Student: The target is a pyridine nucleotide-disulphide oxidoreductase from Bacillota: MLYPYTVFLDPPLSRVGLTTKEAKAQGYKIKEGTLPVNHMPRHKINNDVRGIFKVVIDEATHKILGATLYGMQSEELINIIKLAIDQDLDYTILRDSIYTHPTMIESFNDLFNI

The starting antibody Fv, numbered sequentially along each chain, is: VH: QVQLQESGPGLVKPSETLSLTCTVSGFSVSDYLNHWVRQAPGKGLEWLGVILIKGDELYNTPFTSRLTISVDTSKNQFSLKLSSVTAADTAVYYCARLYNDYLDHWGQGTLVTVSS VL: EIVLTQSPDFQSVTPKEKVTITCRASQSVNIYLHWYQQKPDQSPKLLIKHASTLESGIPSRFSGSGSGTDFTLTINSLEAEDAATYYCQQGVTLPYTFGQGTKLEIK

In silico complex, binder last:
Amino acid sequence: MLYPYTVFLDPPLSRVGLTTKEAKAQGYKIKEGTLPVNHMPRHKINNDVRGIFKVVIDEATHKILGATLYGMQSEELINIIKLAIDQDLDYTILRDSIYTHPTMIESFNDLFNI
Amino acid sequence: QVQLQESGPGLVKPSETLSLTCTVSGFSVSDYLNHWVRQAPGKGLEWLGVILIKGDELYNTPFTSRLTISVDTSKNQFSLKLSSVTAADTAVYYCARLYNDYLDHWGQGTLVTVSS
Amino acid sequence: EIVLTQSPDFQSVTPKEKVTITCRASQSVNIYLHWYQQKPDQSPKLLIKHASTLESGIPSRFSGSGSGTDFTLTINSLEAEDAATYYCQQGVTLPYTFGQGTKLEIK
């Protein structure tokens, strides 16, 4: 069972699932998405552009294996990724979804564009 | 009260693995982002990588194939291994704690010399 | 990767003079730029965080300013103990990067 968690640093760090190292050790062939927070419109508006978002994808199945979100509001955003993992979603659903604008979650369009 | 201390061999032969441990006190390694930084003699500071809480690591690009950072929460330690070393890896190695987005506490540094 | 370029690389200074060191970022780092002091044979020590906030215990003769891409560290009345190398560091994106350093020596 996967448990998402947050370390409440400033900015917060939130995680779920496998790291890159863990996924490779388990024999997965992976794809990684990374997006610096200073490329995210809502974080720019809120004037806190520190951090980086990272996701790990199973190349063969398109399933999300894990994520590390370091940045403002990551403690909320990690739950959407957890839900996507629980529902066994293809990562392209998060890539291609329509999100409200300007919001922090809309950067998932770019994060998952790998 | 917050303290970081590097330990490990000061001399490593070329092609072997450099291995260092940072022992911390005054905080838990699982509550902060912990970094390794090095400084070649007479040169500037070079960021090597960071250990996130569960062993999710981010490394500086030149080191992604040779560098492993790990954590031992039971000993309140985090460690660095750099494989296939050459003379270019001779440096003082520092461990450091990230608070917010700056490194507020540093170890005293340990010189590692790569020499036959 | 965000490149930080410091100026000057080296400066020979006289006590009680005002010293200014600059750091320029290749892209905006907002206010997330920090300054460290490293004396010979010592580890770096945080001086200024978030461009202008002095770290606890740092003398008030040190000050920092700037935002975006251009930053300045100022020592308003240099003391002999300030002979050191000074580094800027950006805290916006990993990998974190440092400037190449500015070495201050006493004449």

Tutor: All the structures and binding changes here are computed predictions, not measurements.

Student: The first trial is heavy-chain N100I. The asparagine rests against target D10, and its backbone hydrogen-bonds to target Y70. Is the variant a worse binder than the start?

Tutor: No, it is predicted to bind about the same, so the starting design stays. Isoleucine keeps both contacts, probably because neither requires asparagine's side-chain amide.

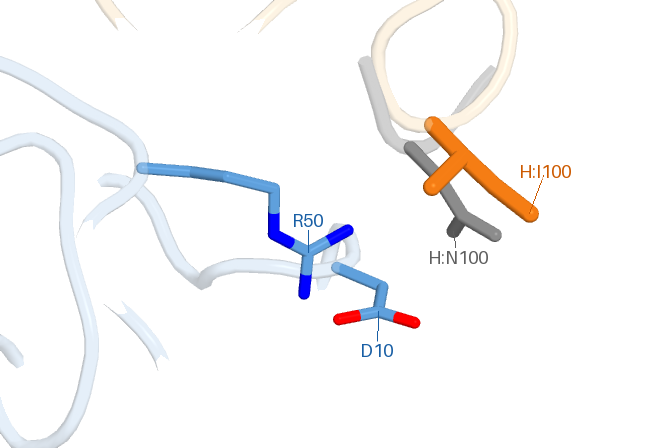
Heavy-chain N100I near target D10 and R50, with the old side chain gray, the new one orange and target residues blue. Each close-up shows one of several predicted models, with close polar atoms joined by dashes; the text follows the consensus of the predictions, so the two can differ.

Student: Heavy-chain L33 touches target L9 and Y70. Heavy-chain D56 forms salt bridges with target R15 and K54, touches T19 and hydrogen-bonds to T68. After L33I with D56R, does the antibody bind more or less avidly?

Tutor: Far less avidly, the prediction suggests, and no reliable binding arrangement emerges. Arginine beside two positive target residues probably causes repulsion, though the swaps aren't separated.

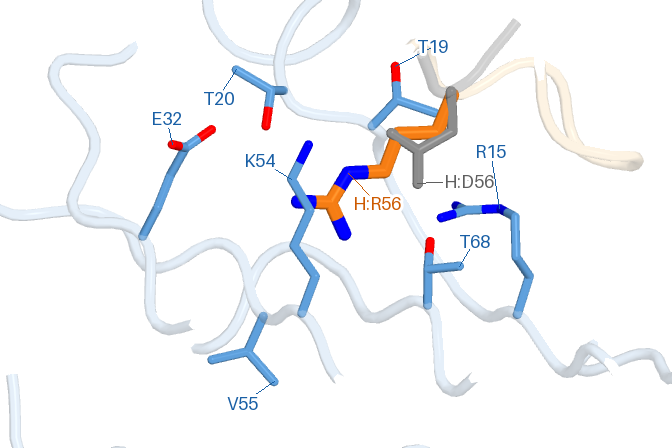
Heavy-chain D56R, overlaid on the earlier pose, near target R15, K54 and T68.

Student: Heavy-chain D101 lies against target R50 and forms a salt bridge with it. Up, down or flat: binding after D101K?

Tutor: Predicted binding is sharply down, and the antibody can't be placed with confidence. Lysine likely turns attraction to that arginine into repulsion.

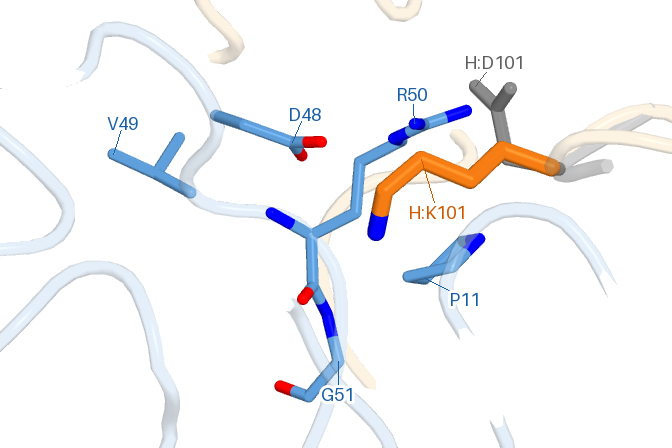
Heavy-chain D101K, overlaid on the earlier pose, near target D48 and R50.

Student: Light-chain L94 only grazes target I52. Should L94F be considered a downgrade from the best design so far?

Tutor: No, it is a large predicted upgrade and is carried forward. Phenylalanine packs against target I52 and Y70, so the larger ring seems to cover a hydrophobic patch that leucine hardly reaches.

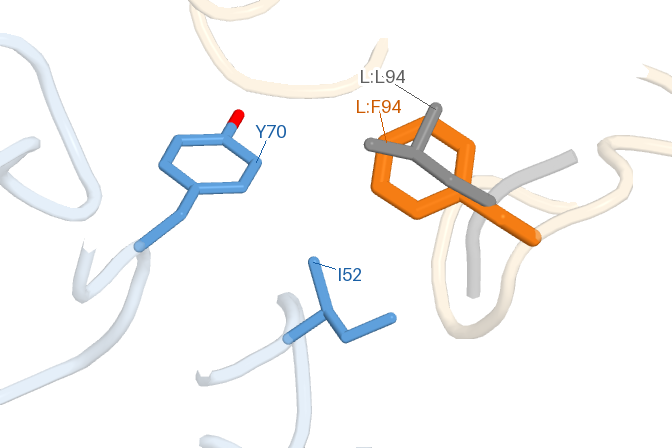
Light-chain L94F beside target I52 and Y70.

Student: Building on that, heavy-chain L33F replaces the leucine touching target L9 and Y70. Is it predicted to bind more strongly?

Tutor: No, it is expected to bind much more weakly. The ring keeps target Y70 but trades L9 for L13, which heavy-chain I53 now touches too. Heavy-chain K54 hydrogen-bonds to the target's G17 backbone but sits near the similarly charged target R15, whose salt bridge with heavy-chain D56 disappears. The bulk may shift the neighboring loop into a poorer charge arrangement.

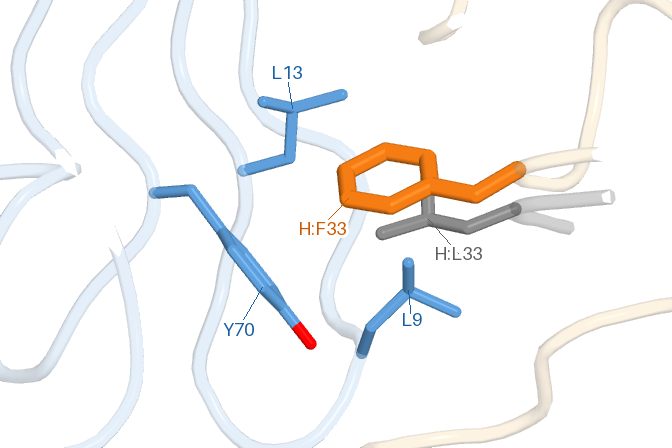
Heavy-chain L33F among target L9, L13 and Y70.

Student: Heavy-chain D56N removes the charge paired with target R15 and K54. With it, light-chain Y32Q replaces a tyrosine that hydrogen-bonds to the target's N47 backbone and leans on its D48 and R50. Is this an improvement?

Tutor: No, a large predicted regression, with no dependable model of the complex. Losing the charge, the aromatic surface or both could be responsible.

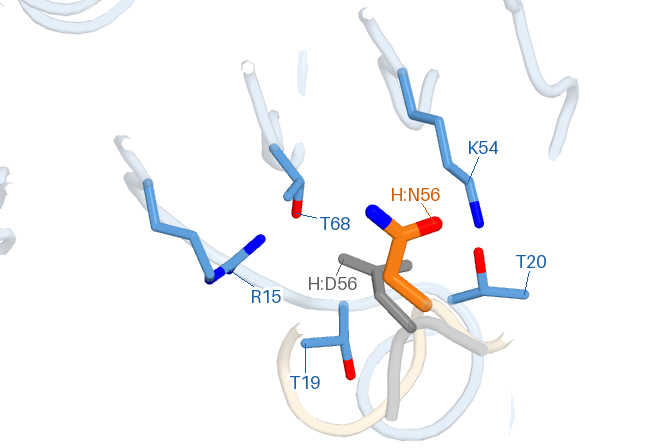
Heavy-chain D56N, overlaid on the earlier pose, near target R15, K54 and T68.

Student: Light-chain T93 just brushes target N38. Does T93F make a worse binder than the best design so far?

Tutor: Yes, it is predicted to bind far worse. Phenylalanine settles against target N38, while light-chain V92 loses its contact there. A bulky nonpolar ring may suit this polar spot poorly, but that exchange hardly explains so large a drop.

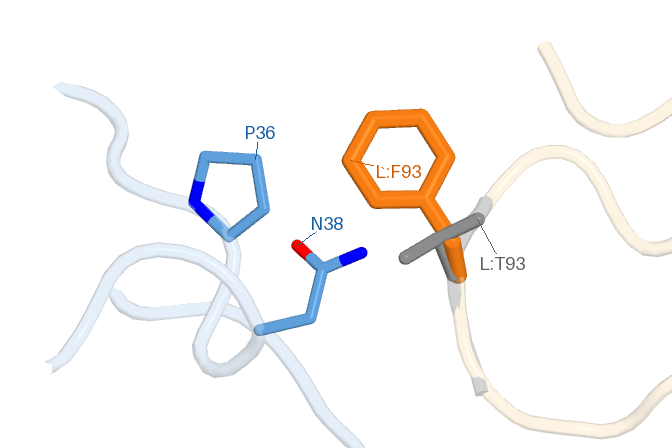
Light-chain T93F near target P36 and N38.

Student: Heavy-chain L58 touches target I52, and light-chain F94 touches target I52 and Y70. After heavy-chain L58F with light-chain F94L, is binding more or less avid?

Tutor: Much less avid, as modelled. Heavy-chain F58 reaches target I52 and K54, but light-chain L94 only skims I52, and light-chain Y32 loses target D48. Given the earlier single swap at light-chain 94, removing that ring is the likely main cost.

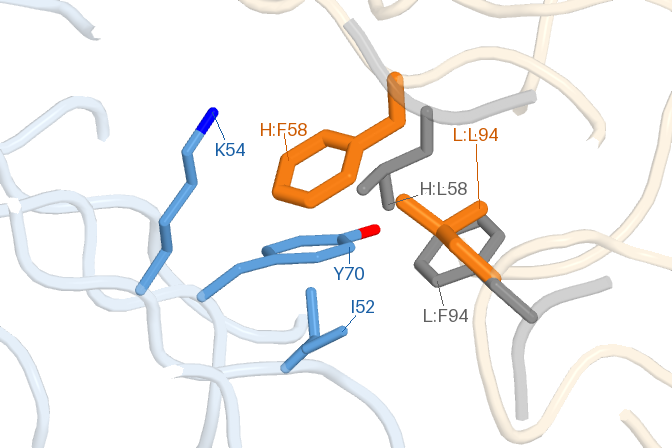
Heavy-chain L58F and light-chain F94L with target I52, K54 and Y70.

Student: Heavy-chain L33 contacts target L9 and Y70, while heavy-chain L52 lightly touches target L13, I52, T68 and Y70. Up, down or flat after L33I with L52T?

Tutor: Far down, in the prediction. Isoleucine keeps both contacts, threonine packs against target L13, and the heavy-chain E57 backbone gains a hydrogen bond to target K54. These contacts don't explain the loss.

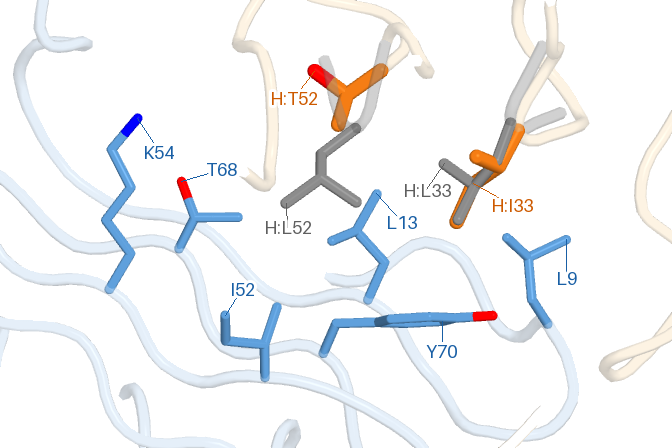
Heavy-chain L33I and L52T near target L9, L13 and Y70.

Student: Light-chain Y32 bonds to the target's N47 backbone and rests on its D48 and R50. Should Y32H count as a downgrade?

Tutor: Yes, a predicted downgrade. Histidine retains only the packing against target R50. Its shorter side chain probably can't reach as far as tyrosine and its hydroxyl do.

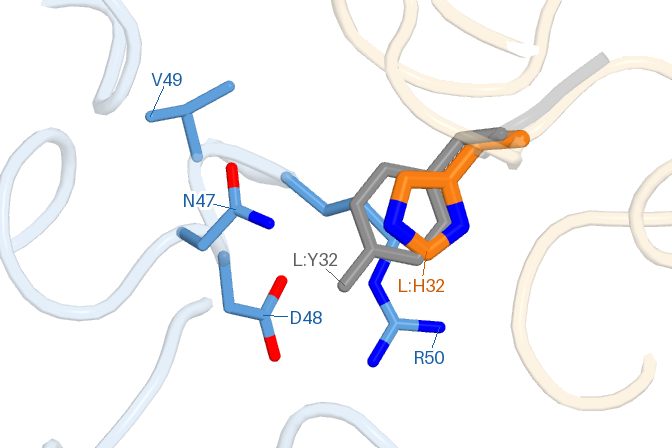
Light-chain Y32H beside target N47, D48 and R50.

Student: Heavy-chain L52 sits loosely by target L13, I52, T68 and Y70, and heavy-chain G55 skims target T19, T20 and K21. Is L52F with G55S predicted to bind more strongly?

Tutor: No, computed binding is weaker. Phenylalanine packs against target L13, T68 and Y70, heavy-chain I53 gains target L13, and serine grazes target T19. Either swap might strain the loop enough to outweigh the added packing, but the contacts don't show that.

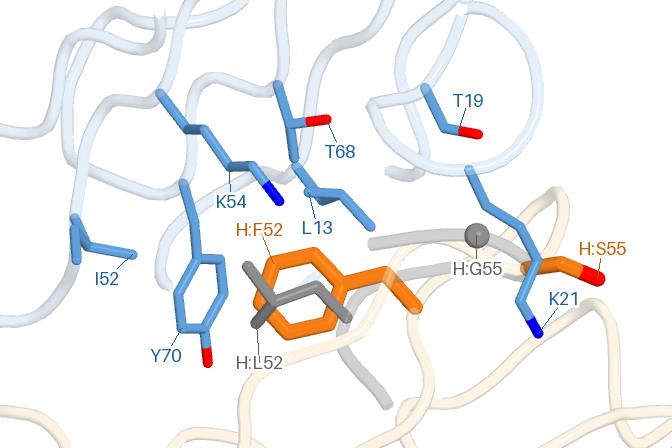
Heavy-chain L52F and G55S near target L13, T19, T68 and Y70.

Student: Heavy-chain L33 lies against target L9 and Y70, and heavy-chain K54 hardly reaches target T19. Does L33N with K54G represent an improvement?

Tutor: Yes, a predicted improvement, and both swaps are kept. Asparagine hydrogen-bonds to target Y70, and glycine brushes target Y5, R15 and T19. Heavy-chain I53 gains target L13, and heavy-chain N100 bonds to the target's D10 backbone. The benefit could come from giving the tyrosine a polar partner, removing a positive charge near target R15, or both.

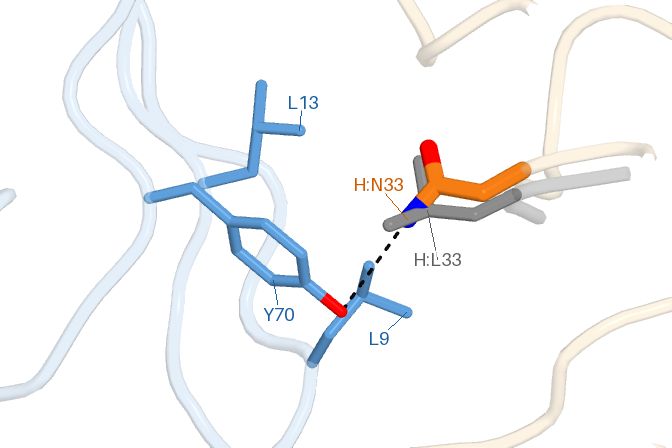
Heavy-chain L33N with target L9, L13 and Y70.

Student: Heavy-chain L98 grazes target Y70. Light-chain V92 touches target V49 and shares a backbone-to-backbone hydrogen bond with target G51. Is the binder worse after L98D with V92E than the best design so far?

Tutor: Yes, it is expected to bind worse. Aspartate finds no stable contact, and glutamate keeps target V49 but loses the backbone bond. Heavy-chain N100 loses its bonds to target D10 and Y70, and heavy-chain I53 loses target L13. These losses apparently outweigh new contacts from heavy-chain L52 to target L13 and Y70, and a hydrogen bond from light-chain T93 to target N38. Either swap could be responsible.

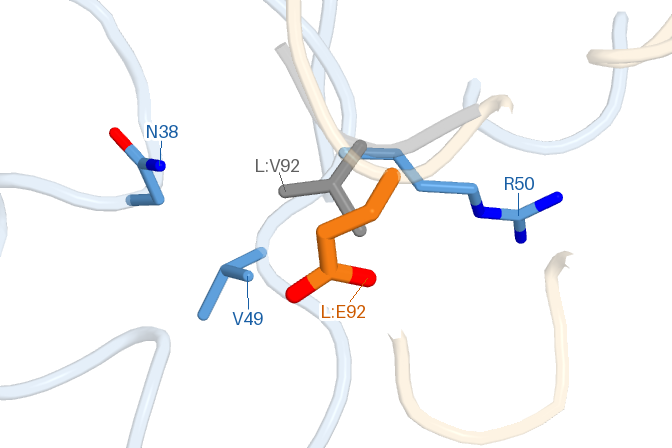
Light-chain V92E near target N38, V49 and R50.

Student: Heavy-chain G54 has only faint contact with target Y5, R15 and T19. After G54E, does the antibody bind more or less avidly?

Tutor: Far less avidly, by prediction. Glutamate presses against target R15 without forming a salt bridge. Heavy-chain E57 loses its bridge to target K21, and heavy-chain N100 its bond to the target's D10 backbone. Glycine's small size or flexibility may matter more here than a complementary charge.

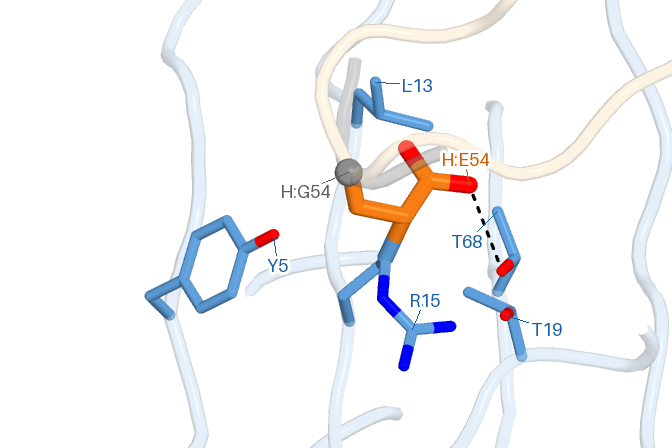
Heavy-chain G54E beside target Y5, R15 and T19.

Student: Heavy-chain D56 still pairs with target R15 and K54 and contacts T19 and T68, while heavy-chain L98 skims target Y70. Up, down or flat after D56K with L98I?

Tutor: Steeply down in the prediction, with no trustworthy placement. Charge repulsion from the lysine is plausible. Every variant lacking that aspartate fares similarly, though each carries a second swap.

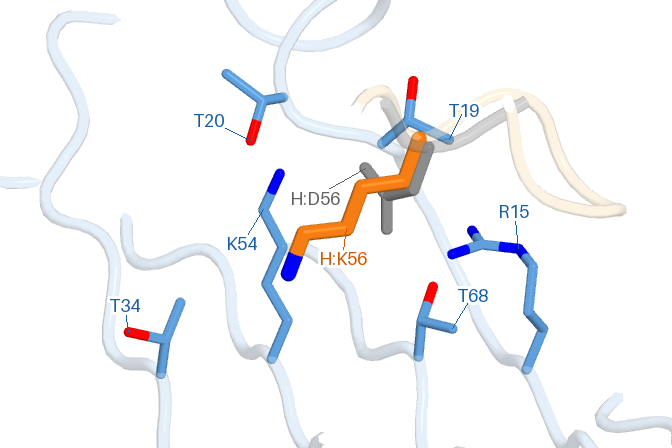
Heavy-chain D56K, overlaid on the earlier pose, near target R15, K54 and T68.

Student: Heavy-chain L98 scarcely meets target Y70. Heavy-chain N100 touches target D10, bonds to its backbone, and uses its own backbone to bond to target Y70. Should L98Q with N100S be considered a downgrade?

Tutor: No, a predicted upgrade, and both swaps are carried forward. Glutamine hydrogen-bonds to target Y70. Serine keeps the existing hydrogen bonds and adds others to target D10 and R50. Better-matched polar groups likely help, though neither swap can take sole credit.

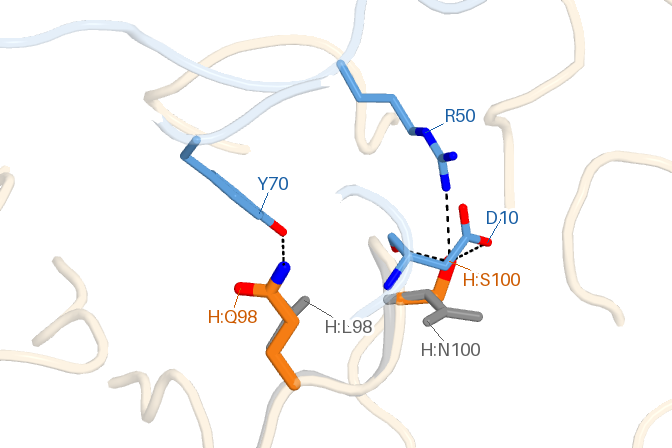
Heavy-chain L98Q and N100S with target D10, R50 and Y70.

Student: Light-chain V92 touches target N38 and V49 and bonds to the G51 backbone, while light-chain F94 covers target I52 and Y70. Is V92L with F94V predicted to bind more strongly?

Tutor: No, modelled binding is much weaker. Leucine keeps the packing but loses the backbone bond, and valine only brushes target I52. Heavy-chain L52 gains target L13, which probably can't compensate for the missing ring and bond.

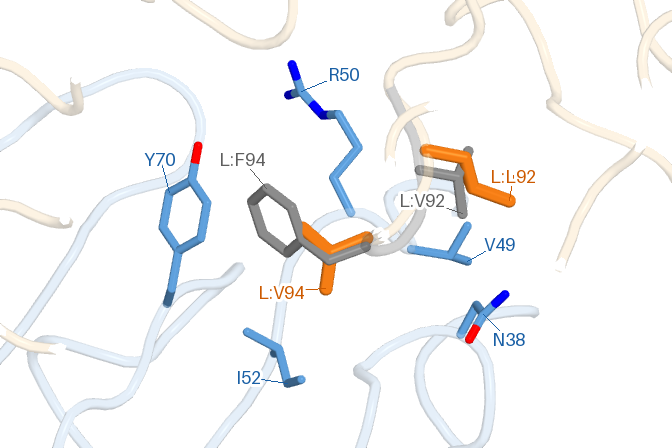
Light-chain V92L and F94V near target N38, V49, I52 and Y70.

Student: Which design is best overall?

Tutor: The one with light-chain L94F and heavy-chain L33N, K54G, L98Q and N100S. It is predicted to bind far better than the start, with a confidently modelled interface.

Its sequence is: VH: QVQLQESGPGLVKPSETLSLTCTVSGFSVSDYNNHWVRQAPGKGLEWLGVILIGGDELYNTPFTSRLTISVDTSKNQFSLKLSSVTAADTAVYYCARQYSDYLDHWGQGTLVTVSS VL: EIVLTQSPDFQSVTPKEKVTITCRASQSVNIYLHWYQQKPDQSPKLLIKHASTLESGIPSRFSGSGSGTDFTLTINSLEAEDAATYYCQQGVTFPYTFGQGTKLEIK

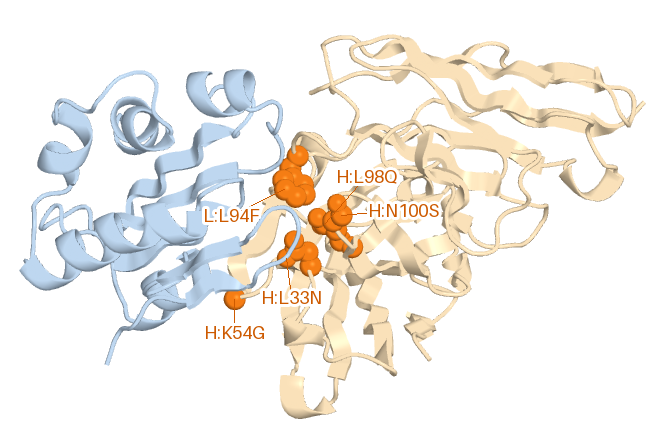
The final complex, with the target pale blue, the binder pale orange and side chains that differ from the start as orange spheres.

Student: What does this target want from a binder?

Tutor: The predictions favor acidic side chains facing its positive ones: heavy-chain D56 with target R15 and K54, heavy-chain D101 with target R50, and heavy-chain E57, never itself swapped, with target K21.

They favor aromatic rings at two light-chain positions: F94 against target I52 and Y70, and Y32 along target N47, D48 and R50. Further packing comes from heavy-chain I53 on target V7, L9 and L13, heavy-chain L58 on target I52, and light-chain V92, which also bonds to the target's G51 backbone.

Around target Y70, D10 and R50, they favor neutral hydrogen-bonding residues, namely heavy-chain N33, Q98 and S100, though these come from paired swaps. Near target R15, they favor glycine at heavy-chain 54.

They argue against reversing the salt-bridging charges, shrinking those two light-chain rings, or putting phenylalanine at heavy-chain 33 or light-chain 93. Extra contact seems to be a poor bargain when it disturbs interactions already in place.